Interviewer: What stands out at this site?

Designer: A glutamate on a target helix, with two more glutamates just before it in the sequence. In the starting model, a heavy-chain tyrosine both packs on it and hydrogen-bonds to it. The target is a BlaI/MecI/CopY family transcriptional regulator from Lachnospiraceae, and the binder is an antibody Fv. Every structure and every binding outcome we discuss is computed; none is measured.

Interviewer: Here are the sequences, each chain numbered straight through from its first residue.

Target: MNRKTLSPRQLQVMEILWEAKEGMTASAIVKSSPDLQINTVQASLRSLVAKKYVQVGDIVYSGTVLSRSYIPLVSREEYLEMSCRQLSRLSGPSLVFANFIQAEKNEALLDELEEMIQQRKKELKEGE
Starting heavy and light chains: VH: EVQLLESGGDLIQPGGSLRLSCAASGVFLFIYAMSWVRQAPGKGLEWVSIINSKGNTSYADSVKGRFTISRDNSKNTLYLQMHSLRAEDTAVYYCARHPYGLGSDVWGKGTTVTVSS VL: DIVMTQSPSFLSASVGDRVTITCRASQGVDGYLAWYQQKPGKAPKLLIQAATSLLSGVPSRFSGSGSGTEFTLTISSLQPEDFATYYCQQVRSYPLTFGQGTKVEIK

Predicted starting complex, target first:
């Protein structure tokens, strides 16, 4: 299943929706980040709906006005998996992995990944 | 293609213990939240437990303190450790992949647990 | 816990009929609602997520609607392969509770 990749602004909106664990209005999304403006968020939501990343979940009050509340149709896990698969097809898994490692700042995460790699290598040797 | 295969179902006496396994292929289990769902004979679906990608777990009240969900990332396998089994735990147990905030999109075939004297 | 109540629990219908199944939540679920089909001896199959979004490969005769606490699954023209049990599930908050199911049988 191939979905179009997201622009940085669209991904920013998706991150807010994934973190919220509830439906959010455009107004609520704007309040979540000082660098977002209502027109930008509304345009991003319109595009995300068209790309089938987001759907209206409910109609709710935002103050005294009825507004659309939005929910994700694509989880963070699904987006990341699709993105990684697409890049791996184009570049090979080694290049994708190398770029991730070079950019990763979290040493504890790097330690966990190293342990997983070592355990997998051990399993391959034992399976011989 | 993502596939899930449960095993470990058995006939066991009340008070006994059993561990169910769910082997995955086509996906790393730790990427997704994974759940156990059970179905007693002739009855509906009952959500049992979930483990998310960060390792946080949640359980239905009916199994809290008796069941433990876990996973072994190196074996790409999900587990349900069951203790103090009761007759009402008799069911087919399914493992399922549950993308956060969505539905369970991949299911195993189920494994049968029967708890009787 | 959010209690999910389906109605009817059982219905008898003929091929070609329009079938509507209702699922009510004890509190709002923000559209975090899934529908499943289950045939005897088989695992459930996800049909609809986010209350209205059909999964790839699900026939267009299936549709979902609703918001807040009330949701419906509609089969516009029932086919022989649609005789099954249907479940709703809220996925808003743990525990991720199912409705009790609606069995659709041949009239």

Interviewer: The first step is light Thr52Arg, in CDR-L2. Thr52 hydrogen-bonds to the target's Gln55, on a strand. Does the mutation weaken or strengthen predicted binding?

Designer: It strengthens it, by prediction, so Arg52 joins the reference. The arginine packs on Gln55 and its side chain hydrogen-bonds to the backbone of Val56. Light Ser67 loses its packing on Asp58. The likely gain is reach: arginine is much longer than threonine.

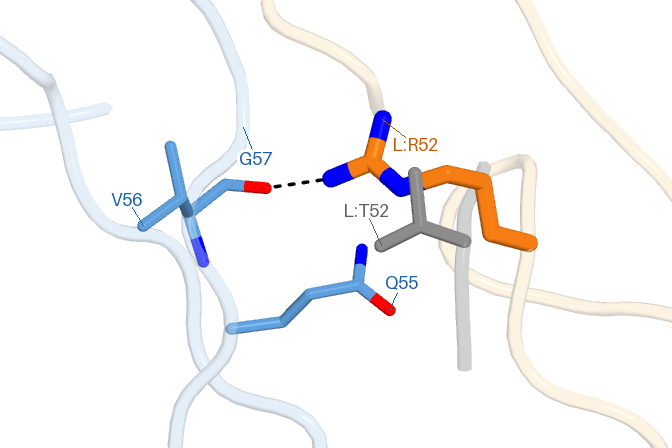
Light Thr52Arg beside target residues Gln55, Val56 and Gly57, with the old side chain gray, the new one orange and the target blue. Each close-up shows one of several predicted models, with close polar atoms joined by dashes; some don't hold up in repeat predictions, and the text doesn't count them.

Interviewer: Next, heavy Pro99Leu in CDR-H3. Pro99 packs on Glu78, on the target's helix. Would this variant be expected to bind less well than the reference?

Designer: No, about as well in the model, so the reference keeps Pro99. Leu99 packs on the same Glu78. One modest nonpolar side chain replaces another, which probably explains why little changes.

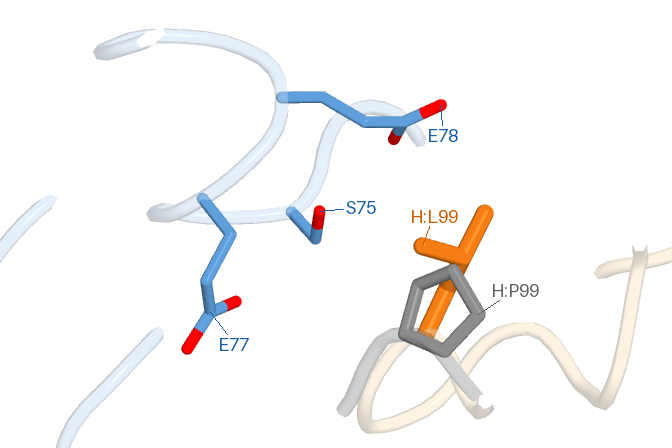
Heavy Pro99Leu near target residues Ser75, Glu77 and Glu78.

Interviewer: Two positions along the same loop is heavy Gly101Arg. Gly101 makes no steady contact with the target. What is your best estimate: stronger, weaker or preserved binding?

Designer: Stronger, by this estimate, and Arg101 is carried forward. Its side chain hydrogen-bonds to the backbone of Ala20 and Lys21, in a target loop, and packs on Lys21. Nearby, heavy Leu102 gains packing on Ser75, and light Asp30 now packs on Glu22 while light Tyr32 no longer does. Glycine has no side chain to offer, so the new hydrogen bonds are the likely source of the gain.

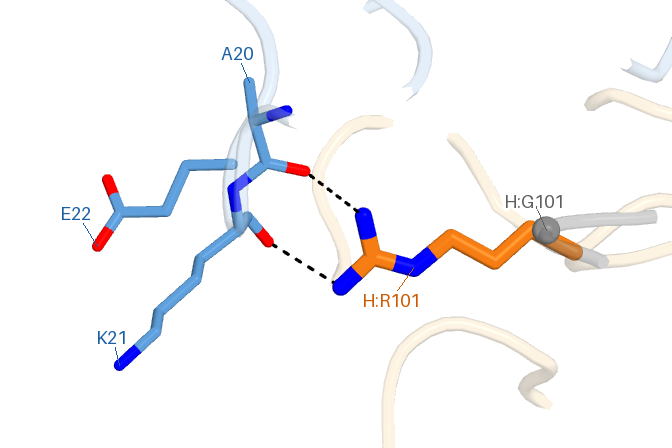
Heavy Gly101Arg at the target loop residues Ala20, Lys21 and Glu22.

Interviewer: Now heavy Tyr100Pro, right beside it. In the reference, the backbone of Tyr100 hydrogen-bonds to Glu77. Which is predicted to bind more tightly, the variant or the reference?

Designer: The reference does, in the prediction, so Tyr100 stays. Pro100 packs on Glu77, but the backbone hydrogen bond is gone. Heavy Ser53 picks up a hydrogen bond to Glu77, while heavy Tyr32 loses its packing on Glu78. Proline's rigid backbone may suit this spot poorly.

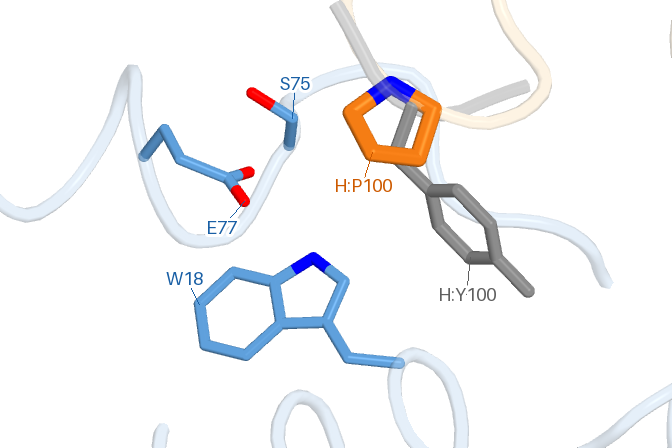
Heavy Tyr100Pro near target residues Trp18, Ser75 and Glu77.

Interviewer: That brings us to heavy Tyr32Lys, in CDR-H1. This is the tyrosine you opened with: it packs on Glu77, Glu78 and Glu81 and hydrogen-bonds to Glu81. Does lysine weaken or strengthen modelled binding?

Designer: It weakens it, according to the model, and Tyr32 stays. Lys32 does form a salt bridge with Glu81, and heavy Ser53 hydrogen-bonds to Glu77. But the packing across the three glutamates disappears, as does the backbone hydrogen bond from heavy Tyr100. One charge pair apparently doesn't replace the tyrosine's broad aromatic surface.

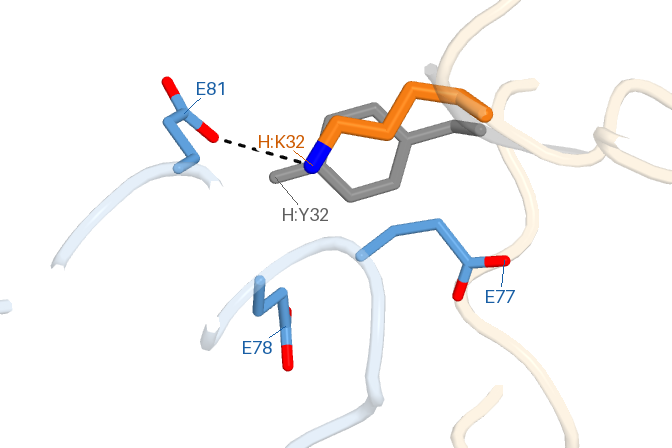
Heavy Tyr32Lys facing target residues Glu77, Glu78 and Glu81.

Interviewer: On the light chain, Tyr32Glu in CDR-L1. Tyr32 packs on Ile71, on a strand, and on neighbouring Pro72. Would the variant be predicted to bind less well than the reference?

Designer: Yes, far less well by prediction, so this one is dropped. Glu32 keeps only packing on Ile71. Heavy Arg101 also shifts, trading its Lys21 contacts for Glu22. A negative charge is a poor match for a nonpolar patch with the target's Glu22 nearby, which likely contributes.

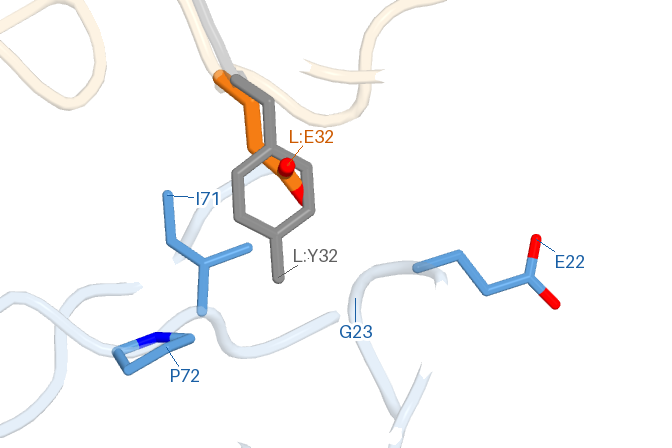
Light Tyr32Glu near target residues Glu22, Gly23, Ile71 and Pro72.

Interviewer: Then heavy Asn52Asp, in CDR-H2, where Asn52 has no steady target contact. Is binding strengthened, weakened or preserved, as best you can estimate?

Designer: Preserved, by this estimate, and the reference is unchanged. Asp52 has no steady contact either. The one recorded shift is that light Asp30 no longer sits as a like charge close to Glu22. With the position away from the interface, a small effect is unsurprising.

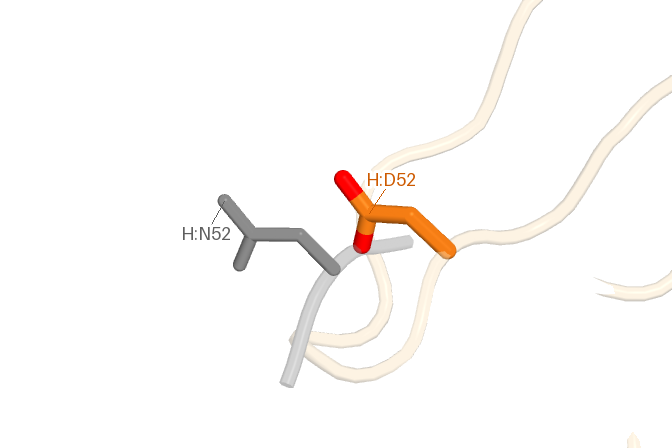
Heavy Asn52Asp, with no target residue close enough to be drawn.

Interviewer: Back in CDR-L2, light Ala50Pro. Ala50 makes a backbone hydrogen bond to Gln55. Compare the two: which has the tighter predicted binding?

Designer: The reference, by a large predicted margin, so Ala50 stays. Oddly, Pro50 keeps the backbone hydrogen bond and adds packing on Gln55, Ile71 and Leu73. Heavy Ile31 and light Ser53 gain contacts too. Nothing in those contacts explains the drop.

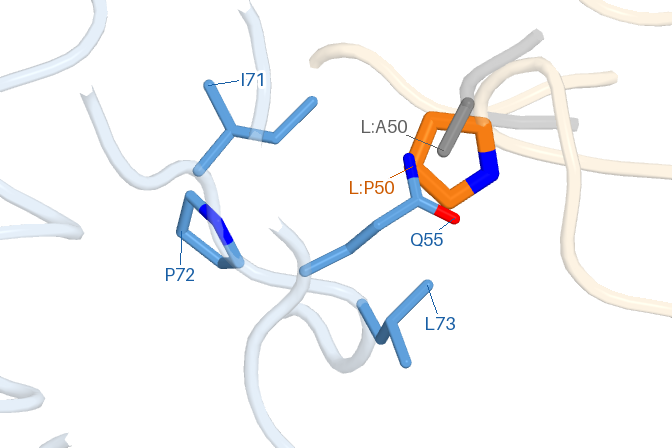
Light Ala50Pro among target residues Gln55, Ile71, Pro72 and Leu73.

Interviewer: Light Tyr32 again, this time Tyr32Met. The tyrosine still packs on Ile71 and Pro72. Does methionine weaken or strengthen the predicted binding?

Designer: Neither; it's steady in the prediction, and the reference keeps tyrosine. Met32 packs on Ile71 and Glu22 instead of Pro72, while heavy Tyr100 loses its backbone hydrogen bond to Glu77. Methionine is also large and uncharged, which probably lets it stand in.

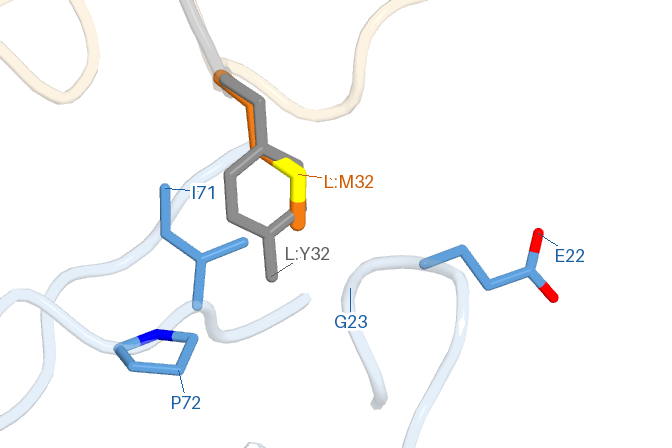
Light Tyr32Met near target residues Glu22, Gly23, Ile71 and Pro72.

Interviewer: Heavy Tyr32 gets a second try as well, with Tyr32Leu. The old contacts are the packing on Glu77, Glu78 and Glu81 and the hydrogen bond to Glu81. Would you expect the variant to bind less well than the reference?

Designer: Yes, less well, as modelled, so tyrosine remains. Leu32 still packs on Glu77 and Glu78 but loses its own contacts with Glu81. Heavy Ile31 now packs there, yet heavy Asn73, Tyr100 and Arg101 each lose a contact elsewhere. Leucine can't make the side-chain hydrogen bond, a plausible part of the cost.

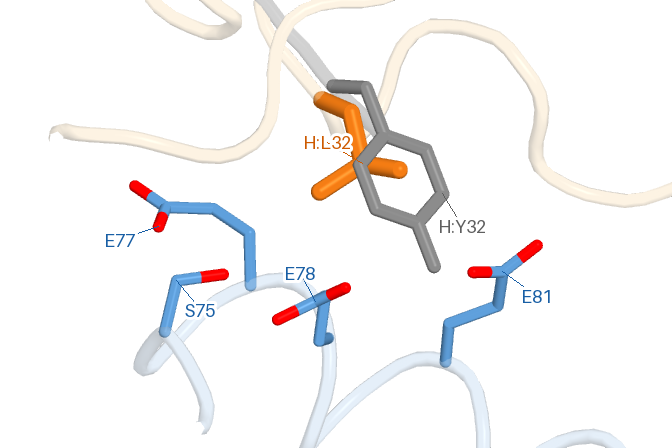
Heavy Tyr32Leu near target residues Ser75, Glu77, Glu78 and Glu81, with the old binder laid onto the new pose.

Interviewer: Also in CDR-H1 is heavy Phe30Tyr. Phe30 packs on Met116, on another helix stretch of the target. Your best estimate of the effect?

Designer: Binding is preserved, by this estimate, and Phe30 stays. Tyr30 has no steady target contact, while heavy Ile31 gains packing on Glu77. That gain may offset the lost Met116 contact.

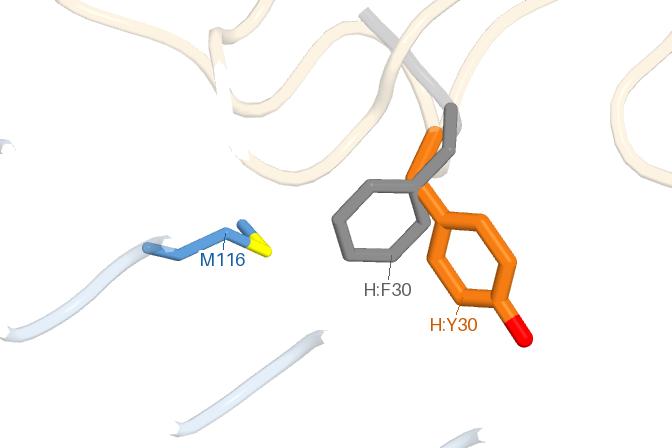
Heavy Phe30Tyr near target residue Met116.

Interviewer: A third option at light Tyr32 is Tyr32Asn, again replacing the packing on Ile71 and Pro72. Which is predicted to bind more tightly?

Designer: The reference, in this prediction, so Asn32 is not kept. It makes only marginal contact with Ile71. Heavy Leu102 loses Ser75, and light Asp30 loses Glu22. Asparagine is small and polar, so it likely covers this nonpolar patch badly.

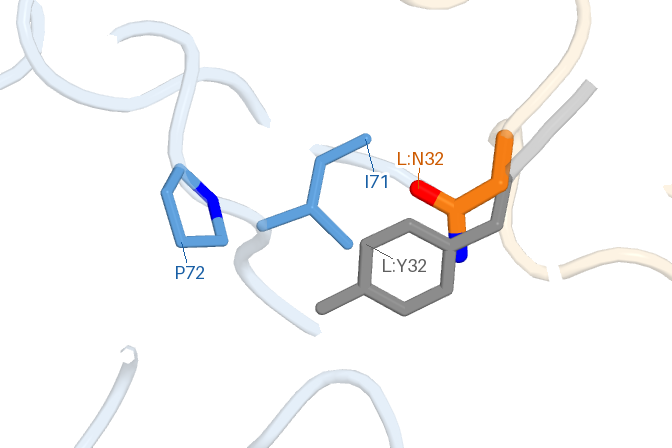
Light Tyr32Asn near target residues Ile71 and Pro72.

Interviewer: Heavy Arg101Val puts the arginine adopted earlier to the test. Its side chain hydrogen-bonds to the backbone of Ala20 and Lys21 and packs on Lys21. Does valine weaken or strengthen predicted binding?

Designer: It weakens it greatly, by prediction, and Arg101 stays. Val101 only grazes Pro72. Light Tyr32 and light Arg92 gain packing on Glu22, but that apparently doesn't compensate. Valine is short and can't hydrogen-bond through its side chain, which fits the loss.

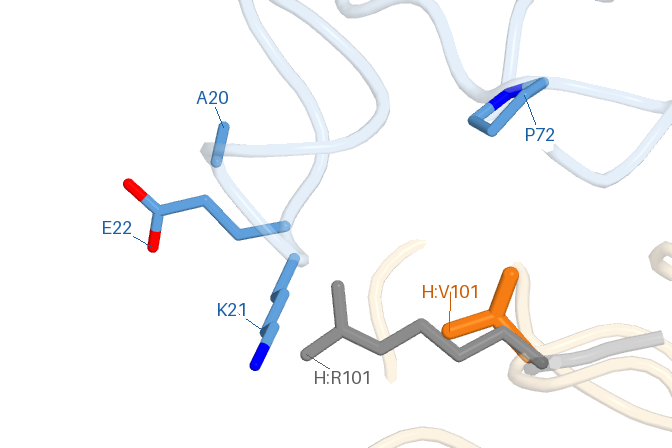
Heavy Arg101Val near target residues Ala20, Lys21, Glu22 and Pro72.

Interviewer: At the start of CDR-H1, heavy Val27Arg. Val27 has no steady target contact. Would the variant be expected to bind less well than the reference?

Designer: No, it's predicted to bind better, and Arg27 enters the reference. The arginine itself makes only slight contact with Arg85 and Ser88. The larger change is next door: heavy Phe28 leaves Met116 and packs on Glu81, Cys84 and Arg85. Contacts from heavy Asn73 and Ser74 are lost. The shifted phenylalanine may matter more than the arginine's own touch, but nothing isolates the two.

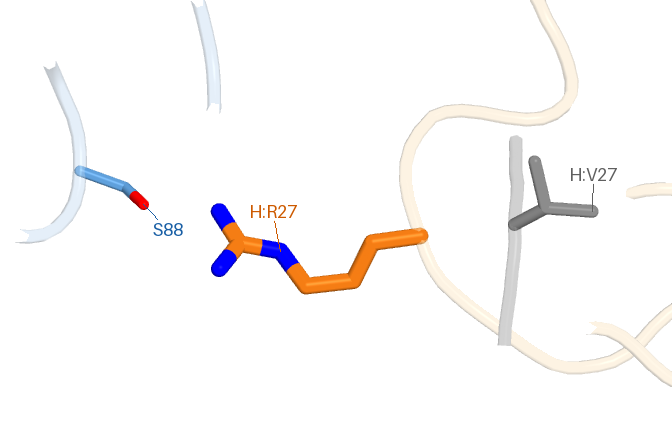
Heavy Val27Arg near target residue Ser88, with the old binder laid onto the new pose.

Interviewer: With that new reference, light Tyr32Met comes up again. Tyr32 packs on Ile71 and Pro72 as before. What's your estimate now?

Designer: Binding is preserved, by this estimate, just as in the earlier background, and tyrosine stays. Met32 again packs on Glu22 and Ile71. Light Asp30 gains a side-chain hydrogen bond to the backbone of Gly23, and heavy Ala33 loses its backbone hydrogen bond to Glu77. Size without charge again seems to be enough.

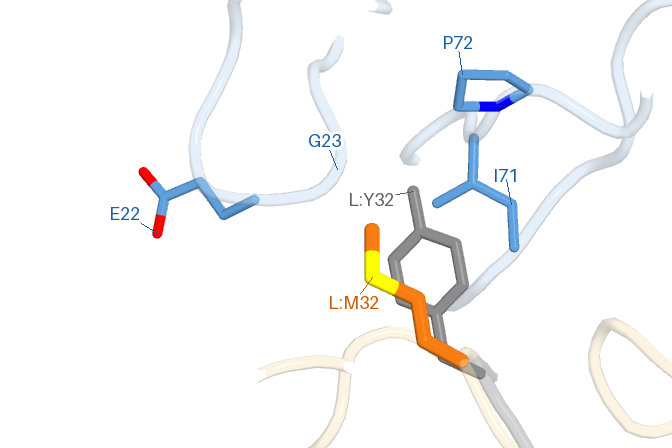
Light Tyr32Met, in the Arg27 background, near target residues Glu22, Gly23, Ile71 and Pro72.

Interviewer: Then light Asp30Leu, also in CDR-L1. Asp30 packs on Glu22 and sits as a like charge close to Asp58. Which version has the tighter predicted binding?

Designer: The reference does, by prediction, so Asp30 stays. Leu30 still packs on Glu22, and the like-charge pairing is gone, which ought to help. But heavy Arg101 loses its hydrogen bond to Ala20, and light Tyr32 loses Pro72. Those losses may outweigh the relief, though the contacts don't settle it.

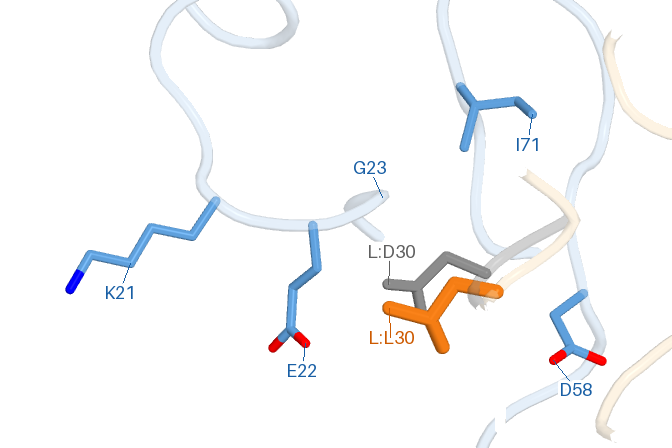
Light Asp30Leu near target residues Lys21, Glu22, Gly23, Asp58 and Ile71.

Interviewer: So where does the design end up?

Designer: With three mutations: light Thr52Arg, heavy Gly101Arg and heavy Val27Arg. Together they are predicted to bind far better than the start, in a pose modelled with moderate confidence.

Final heavy and light chains: VH: EVQLLESGGDLIQPGGSLRLSCAASGRFLFIYAMSWVRQAPGKGLEWVSIINSKGNTSYADSVKGRFTISRDNSKNTLYLQMHSLRAEDTAVYYCARHPYRLGSDVWGKGTTVTVSS VL: DIVMTQSPSFLSASVGDRVTITCRASQGVDGYLAWYQQKPGKAPKLLIQAARSLLSGVPSRFSGSGSGTEFTLTISSLQPEDFATYYCQQVRSYPLTFGQGTKVEIK

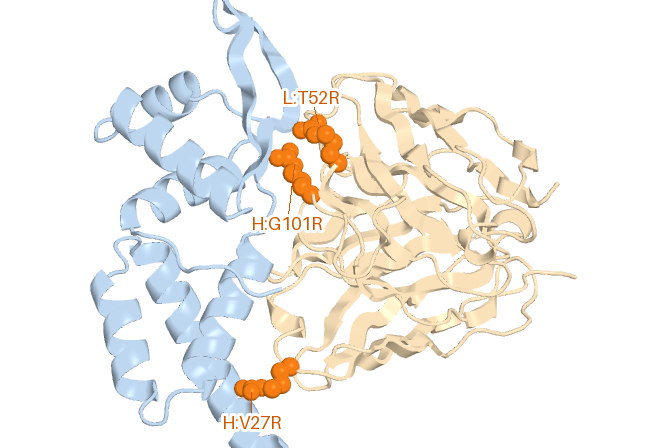
The whole final complex, with the target pale blue, the binder pale orange and the changed side chains shown as orange spheres.

Interviewer: What does this target want from a binder?

Designer: The predictions favor four things. Against Glu77, Glu78 and Glu81, keep an aromatic side chain that can also hydrogen-bond: heavy Tyr32 beats both lysine and leucine. At heavy 101, use a long side chain that can hydrogen-bond to the Ala20–Lys21 backbone; arginine beats glycine and valine. Over Ile71, light 32 needs something large and uncharged: tyrosine or methionine, not asparagine, and least of all glutamate. And at light 52, arginine reaches Gln55 and Val56 better than threonine does.

Interviewer: And what should a designer avoid?

Designer: Proline at heavy 100 or light 50, though the second penalty is unexplained. Leucine at light 30 is also disfavored, even though it removes a like charge. Arginine at heavy 27 is favored, but perhaps through its neighbour Phe28. Heavy 30, 52 and 99 tolerate the single changes tried, so they look like poor places to seek large gains.